The target is a HEPN domain-containing protein from Archaeoglobaceae.

Target sequence: MEKAKIWLERAKADLKSAEVLIEVVPADSVYHSQQAVEKAIKAALSVKGIEVKEHRVSGLFYDEFVVLFPELEEIYGIAVELEKHWLKSRYPIDYSRGVWDPLRAYSPKDAESFFEMAKTFVLTLEEFLVREFGLKVNMKGEF

Starting nanobody, numbered sequentially along the chain: EVQLVESGGGVVQPGGSLRLSCVASRITSSLPLMAWYRQTPGNQRDWLATISFLFDTRYADSVKGRFTVSRDNAKNTVYLQMNSLRPEDTALYYCRDIIRRYWGQGTLVTVSS

In silico complex, binder last:
Amino acid sequence: MEKAKIWLERAKADLKSAEVLIEVVPADSVYHSQQAVEKAIKAALSVKGIEVKEHRVSGLFYDEFVVLFPELEEIYGIAVELEKHWLKSRYPIDYSRGVWDPLRAYSPKDAESFFEMAKTFVLTLEEFLVREFGLKVNMKGEF
Amino acid sequence: EVQLVESGGGVVQPGGSLRLSCVASRITSSLPLMAWYRQTPGNQRDWLATISFLFDTRYADSVKGRFTVSRDNAKNTVYLQMNSLRPEDTALYYCRDIIRRYWGQGTLVTVSS
């Protein structure tokens, strides 16, 4: 339980970073949105005593939580989508018609949409962990 | 406050097709993540499909290959194309704004001969 709280606090810190970067560096905002979701999943896995070093955790989240709690289906897609942007937000990537450039690939509007998705994921998963697993969290306006 | 209005429900024969629309109004930003659900009497609402602002889609196994979710961002509208309809598809169909946690009023689809 203590690790899950720390993971969630770190996820919320990533949300703060994502929010302030929306207009300044949209690609970095998207990176922090992805990181927030990854850390929120790691918080959930840690409630079950599962610790992973991987960045691609959406499959394990599905197997350990979504299968058992179908209410999580609507936010599961957020995890899948943002995982596609783990590399895309940080690195140039070769593809058949050229090179993907993160700094030119994301508009502020894209970054805002990813931020809203990430925020919804983190807060919804926190509410779920409080309700279903008795997780205790700091409620004093931590986001 | 966002408002979601579903339309396009009606009565169709088995094997038929129907297209539902969900128009969002009173929004101040984009629609990052939208979904379709359905409900039969006495049951919980069942998730059917989700579409993101980047047009990435997910489907429940029960409708995959028969239903297609799509969107028109210029009209703030999300669609559900339903093909090869079956009597068990009879339900009240709801549009959902996942981010704002808002439900539309629903549109009734009846599949019967």

All structures and all shifts in binding described here come from prediction, not from measurement.

## Candidate 1: L54F

L54F, in CDR2 of the nanobody, is predicted to destabilize the complex relative to the starting design, which serves as the reference. The leucine rests against target F114, and the phenylalanine keeps that contact while extending to D110 and S113. Its neighbour on the binder, F53, however, leaves target D110, F114 and M117 and picks up only K109. The larger ring appears to displace F53 rather than add useful surface, and the reference stays.

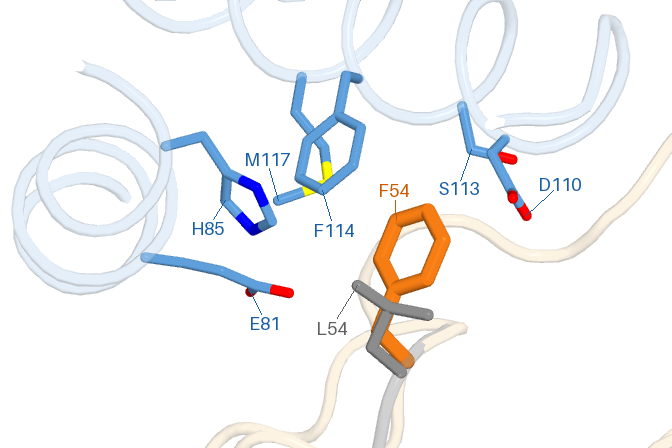
L54F near target D110, S113, F114 and M117, with the old side chain in gray, the new one in orange and target residues in blue. Throughout, dashed lines are the polar contacts of just the one model drawn; the text counts only contacts that most of the models share.

## Candidate 2: L33Y/R58N

With L33Y in CDR1 and R58N in CDR2, predicted affinity rises. Where the leucine meets only target I78, the tyrosine lies against G77, I78 and M117 and hydrogen-bonds to the backbone at E74, G77 and I78. Glycine has no side chain, so G77 plausibly leaves room for a ring to approach the helix. Binder W47 and T50 also gain contact with target E74, and binder S52 with target M117.

R58N gives up a salt bridge and a backbone hydrogen bond to target E73, and the asparagine only grazes Y76 and G77. The new contacts suggest that the tyrosine drives the gain, although neither change is tested alone. Both are carried forward in the new reference.

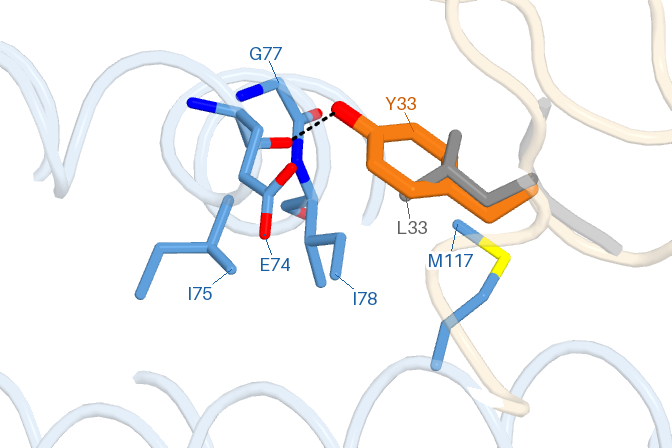
L33Y with target E74, G77, I78 and M117.

## Candidate 3: I98Y

The CDR3 change I98Y is predicted to be very harmful. In the reference, the isoleucine sits against target E74, whose carboxylate is also engaged by binder Y37 and R96. The variant cannot be placed reliably on the target, so its contacts are unknown, but an aromatic ring may be too large for this crowded spot.

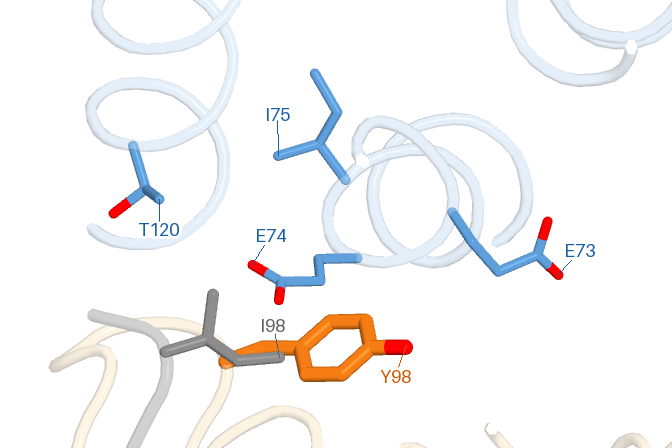
I98Y with target E73, E74, I75 and T120.

## Candidate 4: L54I/D56W

A candidate carrying L54I/D56W in CDR2 is predicted to bind far more weakly. Binder L54 normally contacts target F114, while D56 lies against target E81 and forms a salt bridge with K84. Tryptophan removes that charge pair and adds considerable bulk, and isoleucine moves the branch point at position 54 closer to the backbone. No dependable arrangement emerges, and either change could be responsible.

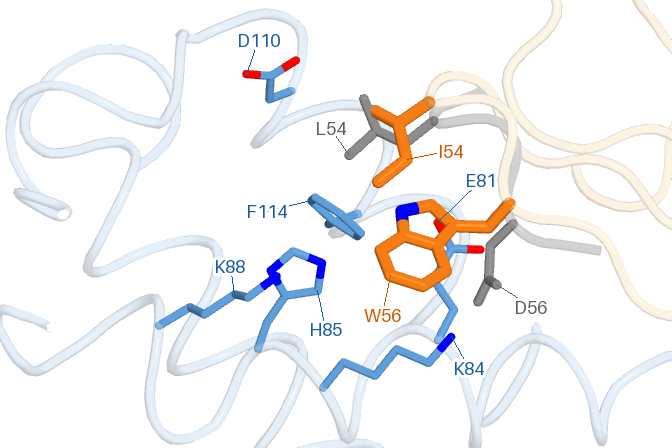
L54I/D56W with target E81, K84 and F114.

## Candidate 5: Y33E/S52N

Predicted affinity falls sharply with Y33E/S52N, in CDR1 and CDR2, and the binding mode becomes uncertain. Glutamate replaces the ring that covers target G77, I78 and M117, bringing a negative charge to a helix that already carries E74 and E81. Asparagine enlarges the serine that hydrogen-bonds to target E81 and touches M117. Charge repulsion and crowding are both plausible, but the pair does not separate them.

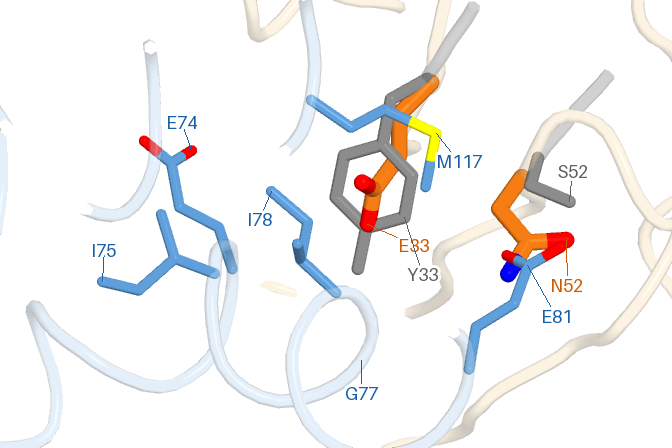
Y33E/S52N laid onto the reference pose, with target E74, G77, I78, E81 and M117.

## Candidate 6: I98L

I98L is predicted to destabilize the complex severely. Leucine matches isoleucine in size and hydrophobicity, yet the model no longer settles on a trustworthy complex. The original contact with target E74 does not explain so large an effect. One possibility is that this CDR3 position needs a side chain branched at the β-carbon, which both leucine and tyrosine lack.

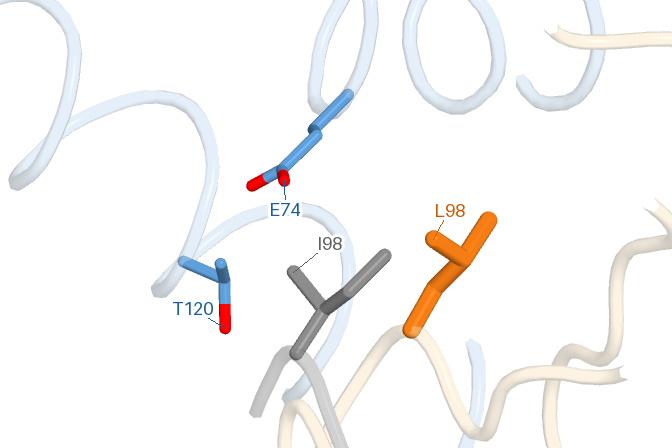
I98L with target E74 and T120.

## Candidate 7: Y33I

Y33I in CDR1 lowers predicted affinity greatly. Isoleucine has no hydroxyl to offer the target backbone at E74, G77 and I78, and it is probably too short to cover G77, I78 and M117 as the ring does. The variant's position on the target is unresolved. Because binder N58 is still present, the result supports an important role for the tyrosine in the reference.

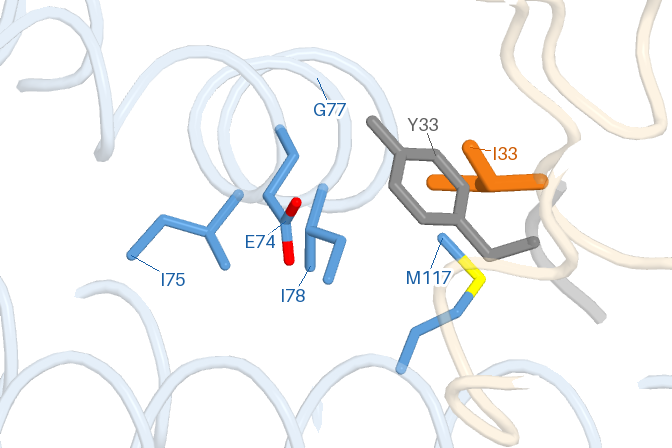
Y33I with target E74, G77, I78 and M117.

## Candidate 8: F53L/R96E

Together, F53L in CDR2 and R96E in CDR3 are predicted to be highly harmful, leaving no credible docked structure. In the current reference, binder F53 contacts only target S113, whereas R96 forms a salt bridge with target E74. Reversing that charge would set two carboxylates face to face. This is the likelier cause, though it is not isolated.

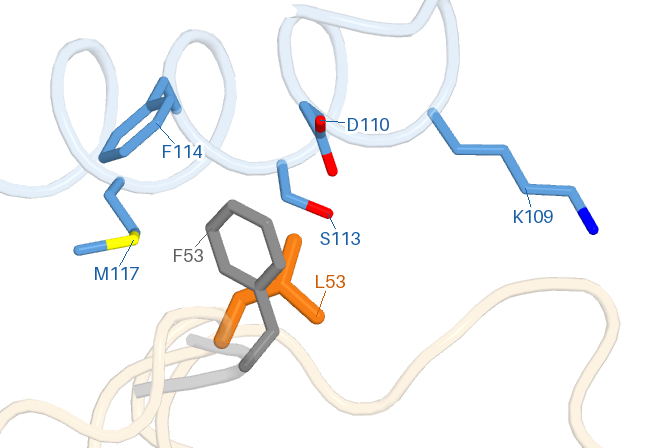
F53L from this pair, laid onto the reference pose, with target D110, S113, F114 and M117.

## Candidate 9: I98K/I99N

The nanobody is predicted to bind much more weakly after I98K/I99N. These adjacent CDR3 isoleucines meet different helices of the target: position 98 lies against E74, and position 99 against E116, M117 and T120. A lysine might in principle pair with E74, but the model finds no convincing complex. Making both side chains polar probably sacrifices close nonpolar packing.

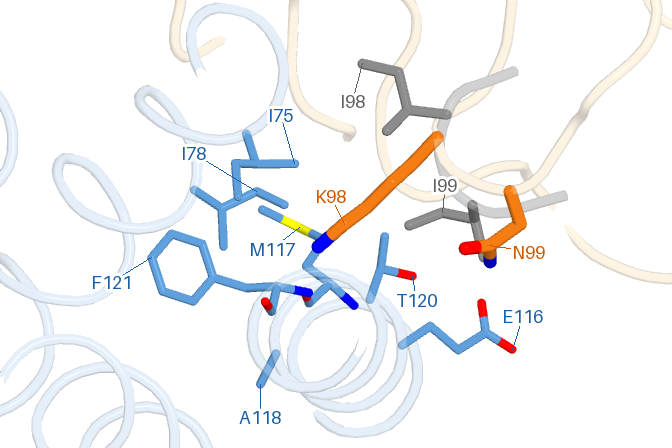
I98K/I99N laid onto the reference pose, with target I75, E116, M117 and T120.

## Candidate 10: S52E/I99V

A steep fall in predicted affinity follows S52E/I99V, in CDR2 and CDR3. Glutamate turns a hydrogen-bond donor to target E81 into a like-charged neighbour, while valine shortens the side chain that spans target E116, M117 and T120. Repulsion seems the greater liability, but with two changes and no reliable geometry, the cost of the valine remains unknown.

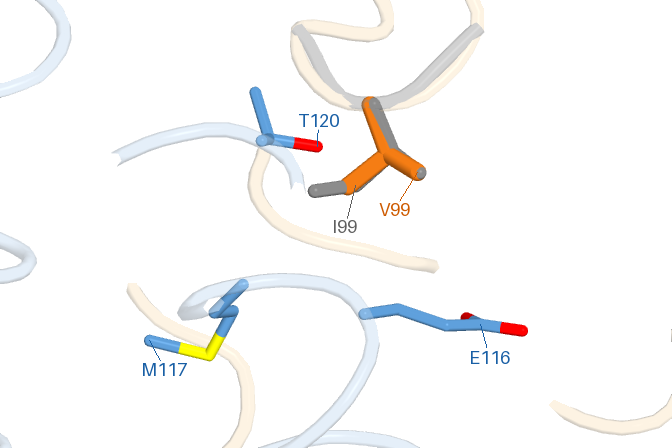
I99V from this pair, laid onto the reference pose, with target E116, M117 and T120.

## Candidate 11: D56G

D56G in CDR2 is predicted to destabilize the complex strongly. The aspartate has mixed surroundings, close to the like charge of target E81 but salt-bridged to K84. Glycine removes both interactions and keeps only marginal contact with E81. The salt bridge and side-chain packing apparently outweigh the repulsion, although the added flexibility of glycine may also contribute.

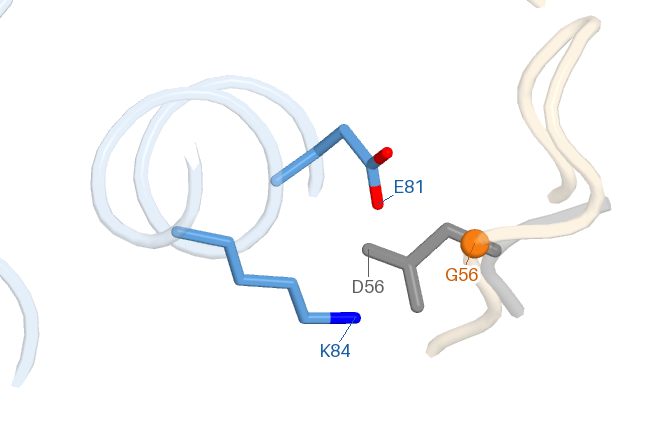
D56G with target E81 and K84.

## Candidate 12: P32H

Predicted affinity falls with P32H in CDR1. The proline fits against target S113, E116 and M117, whereas the histidine only brushes S113. The hydrogen bond from binder S30 to target S113 disappears as well, suggesting that the rigid proline helps to position the loop around it.

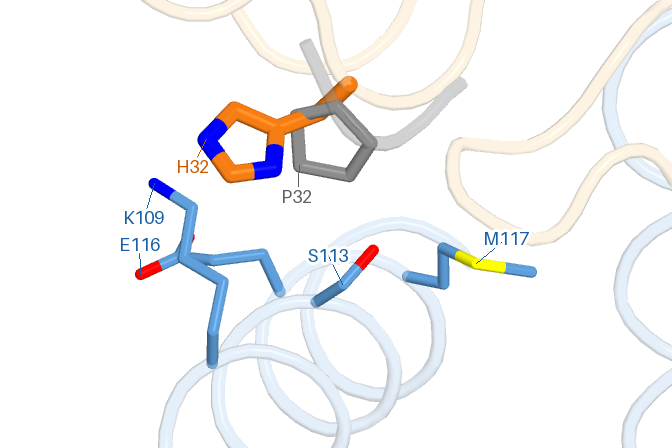
P32H with target S113, E116 and M117.

## Candidate 13: I98V

I98V in CDR3 is predicted to stabilize the complex. Valine lies against target E74 just as isoleucine does, so the contacts alone do not explain the gain. It retains the β-branch with one carbon fewer, which may ease a tight fit and would agree with the results for leucine and tyrosine. This candidate becomes the reference, carrying L33Y/R58N/I98V.

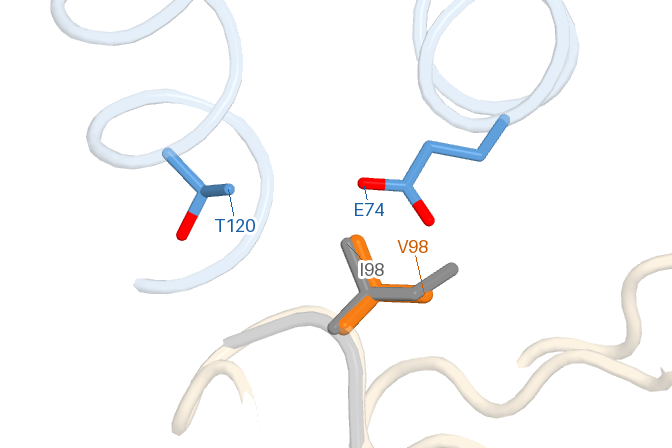
I98V with target E74 and T120.

## Candidate 14: T50N/R101T

Combining T50N in CDR2 with R101T in CDR3 is predicted to be very harmful. Binder T50 sits against target E74, while R101 hydrogen-bonds to target T124 and forms a salt bridge with E127. A short, neutral threonine cannot reproduce that charge pair, and asparagine alters the shape presented to E74. The variant has no well-defined placement, and the loss cannot be assigned to one change.

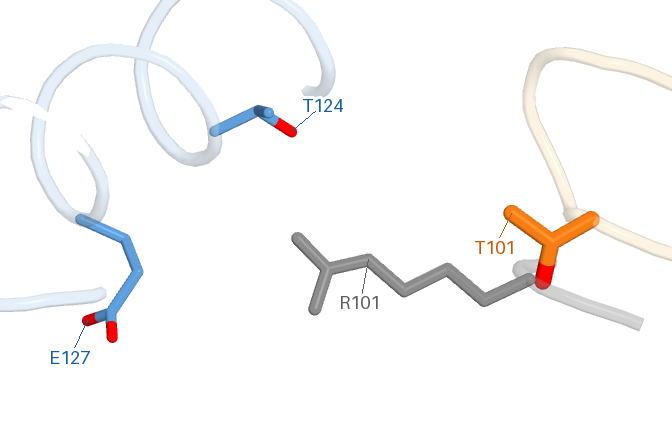
R101T from this pair, with target T124 and E127.

## Candidate 15: N58T/V98K

With N58T/V98K, in CDR2 and CDR3, the nanobody is predicted to bind far more weakly, and its orientation is left in doubt. Binder N58 only skims target G77 and V80, so it has little direct contact to lose. The long, charged lysine replacing the compact valine against target E74 is the more probable cause, although lysine is again tested only alongside another change.

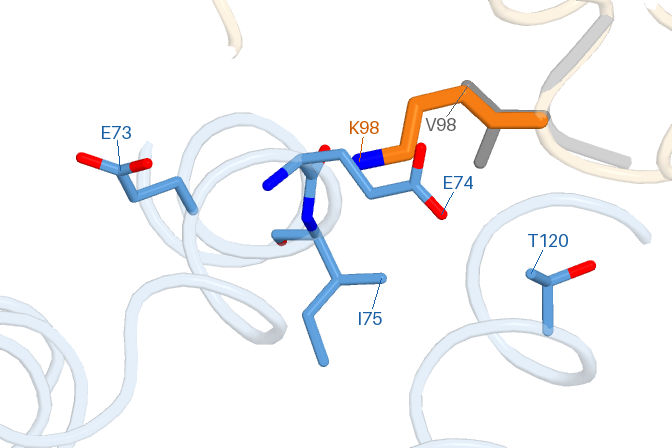
N58T/V98K laid onto the reference pose, with target E73, E74, I75 and T120.

## Candidate 16: F53V

F53V in CDR2 is predicted to be harmless, leaving affinity about the same. The phenylalanine contacts only target S113 in the reference, and the valine hardly reaches it. The ring therefore seems dispensable here, which also points toward R96E as the problem in candidate 8. With no clear gain, the reference keeps F53.

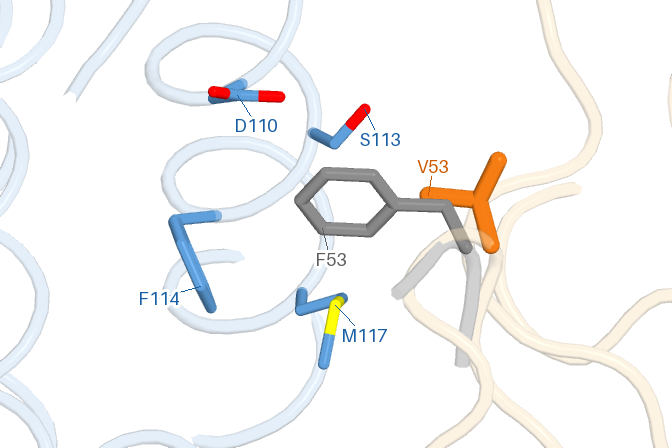
F53V with target D110, S113, F114 and M117.

## Candidate 17: I99W

I99W in CDR3 is predicted to cause a large loss of affinity. The isoleucine nestles against target E116, M117 and T120, and the tryptophan variant yields no reliable complex. The indole is probably too bulky for this stretch of helix, and the change is not kept.

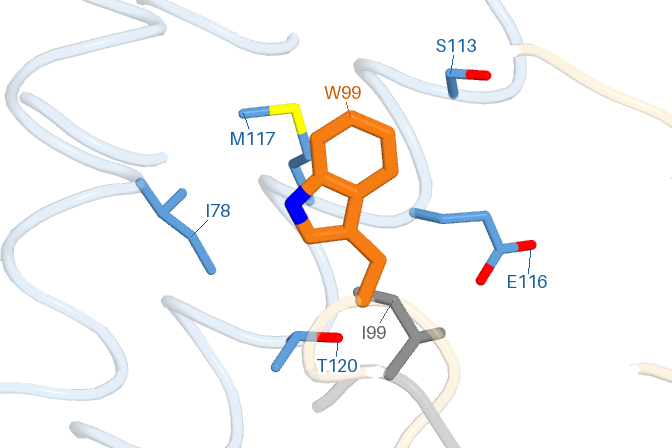
I99W with target I78, E116, M117 and T120.

## What the predictions favor

The best design is candidate 13, which carries L33Y/R58N/I98V. It is predicted to bind far more tightly than the starting nanobody, and its interface is modelled with confidence.

Final sequence: EVQLVESGGGVVQPGGSLRLSCVASRITSSLPYMAWYRQTPGNQRDWLATISFLFDTNYADSVKGRFTVSRDNAKNTVYLQMNSLRPEDTALYYCRDVIRRYWGQGTLVTVSS

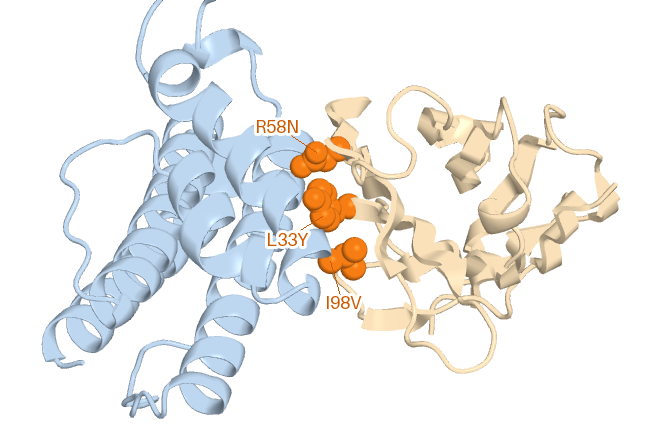
The final complex, with the target in pale blue, the binder in pale orange and the side chains that differ from the start as orange spheres.

The predictions favor a binder that fits closely across two target helices. At the centre, tyrosine at binder position 33 covers target G77, I78 and M117 and hydrogen-bonds to the backbone. Target E74 is surrounded by binder Y37, W47, T50, R96 and V98, with arginine supplying the counter-charge and a small, β-branched side chain preferred at position 98. Along target S113 to T120, the favored binder residues are proline at 32, leucine at 54 and a medium aliphatic side chain such as isoleucine at 99.

Toward the edges, the predictions support keeping binder D56 paired with target K84. The bonds from binder S52 to target E81 and from binder R101 to target T124 and E127 also appear worth preserving, although these residues, like R96, are changed only in pairs. The ring at binder position 53 and the arginine at 58 seem dispensable. The changes to avoid are added bulk at binder positions 32, 54, 98 and 99, leucine at 98, loss of the tyrosine at 33 or the aspartate at 56, and probably any new negative charge facing target E74 or E81.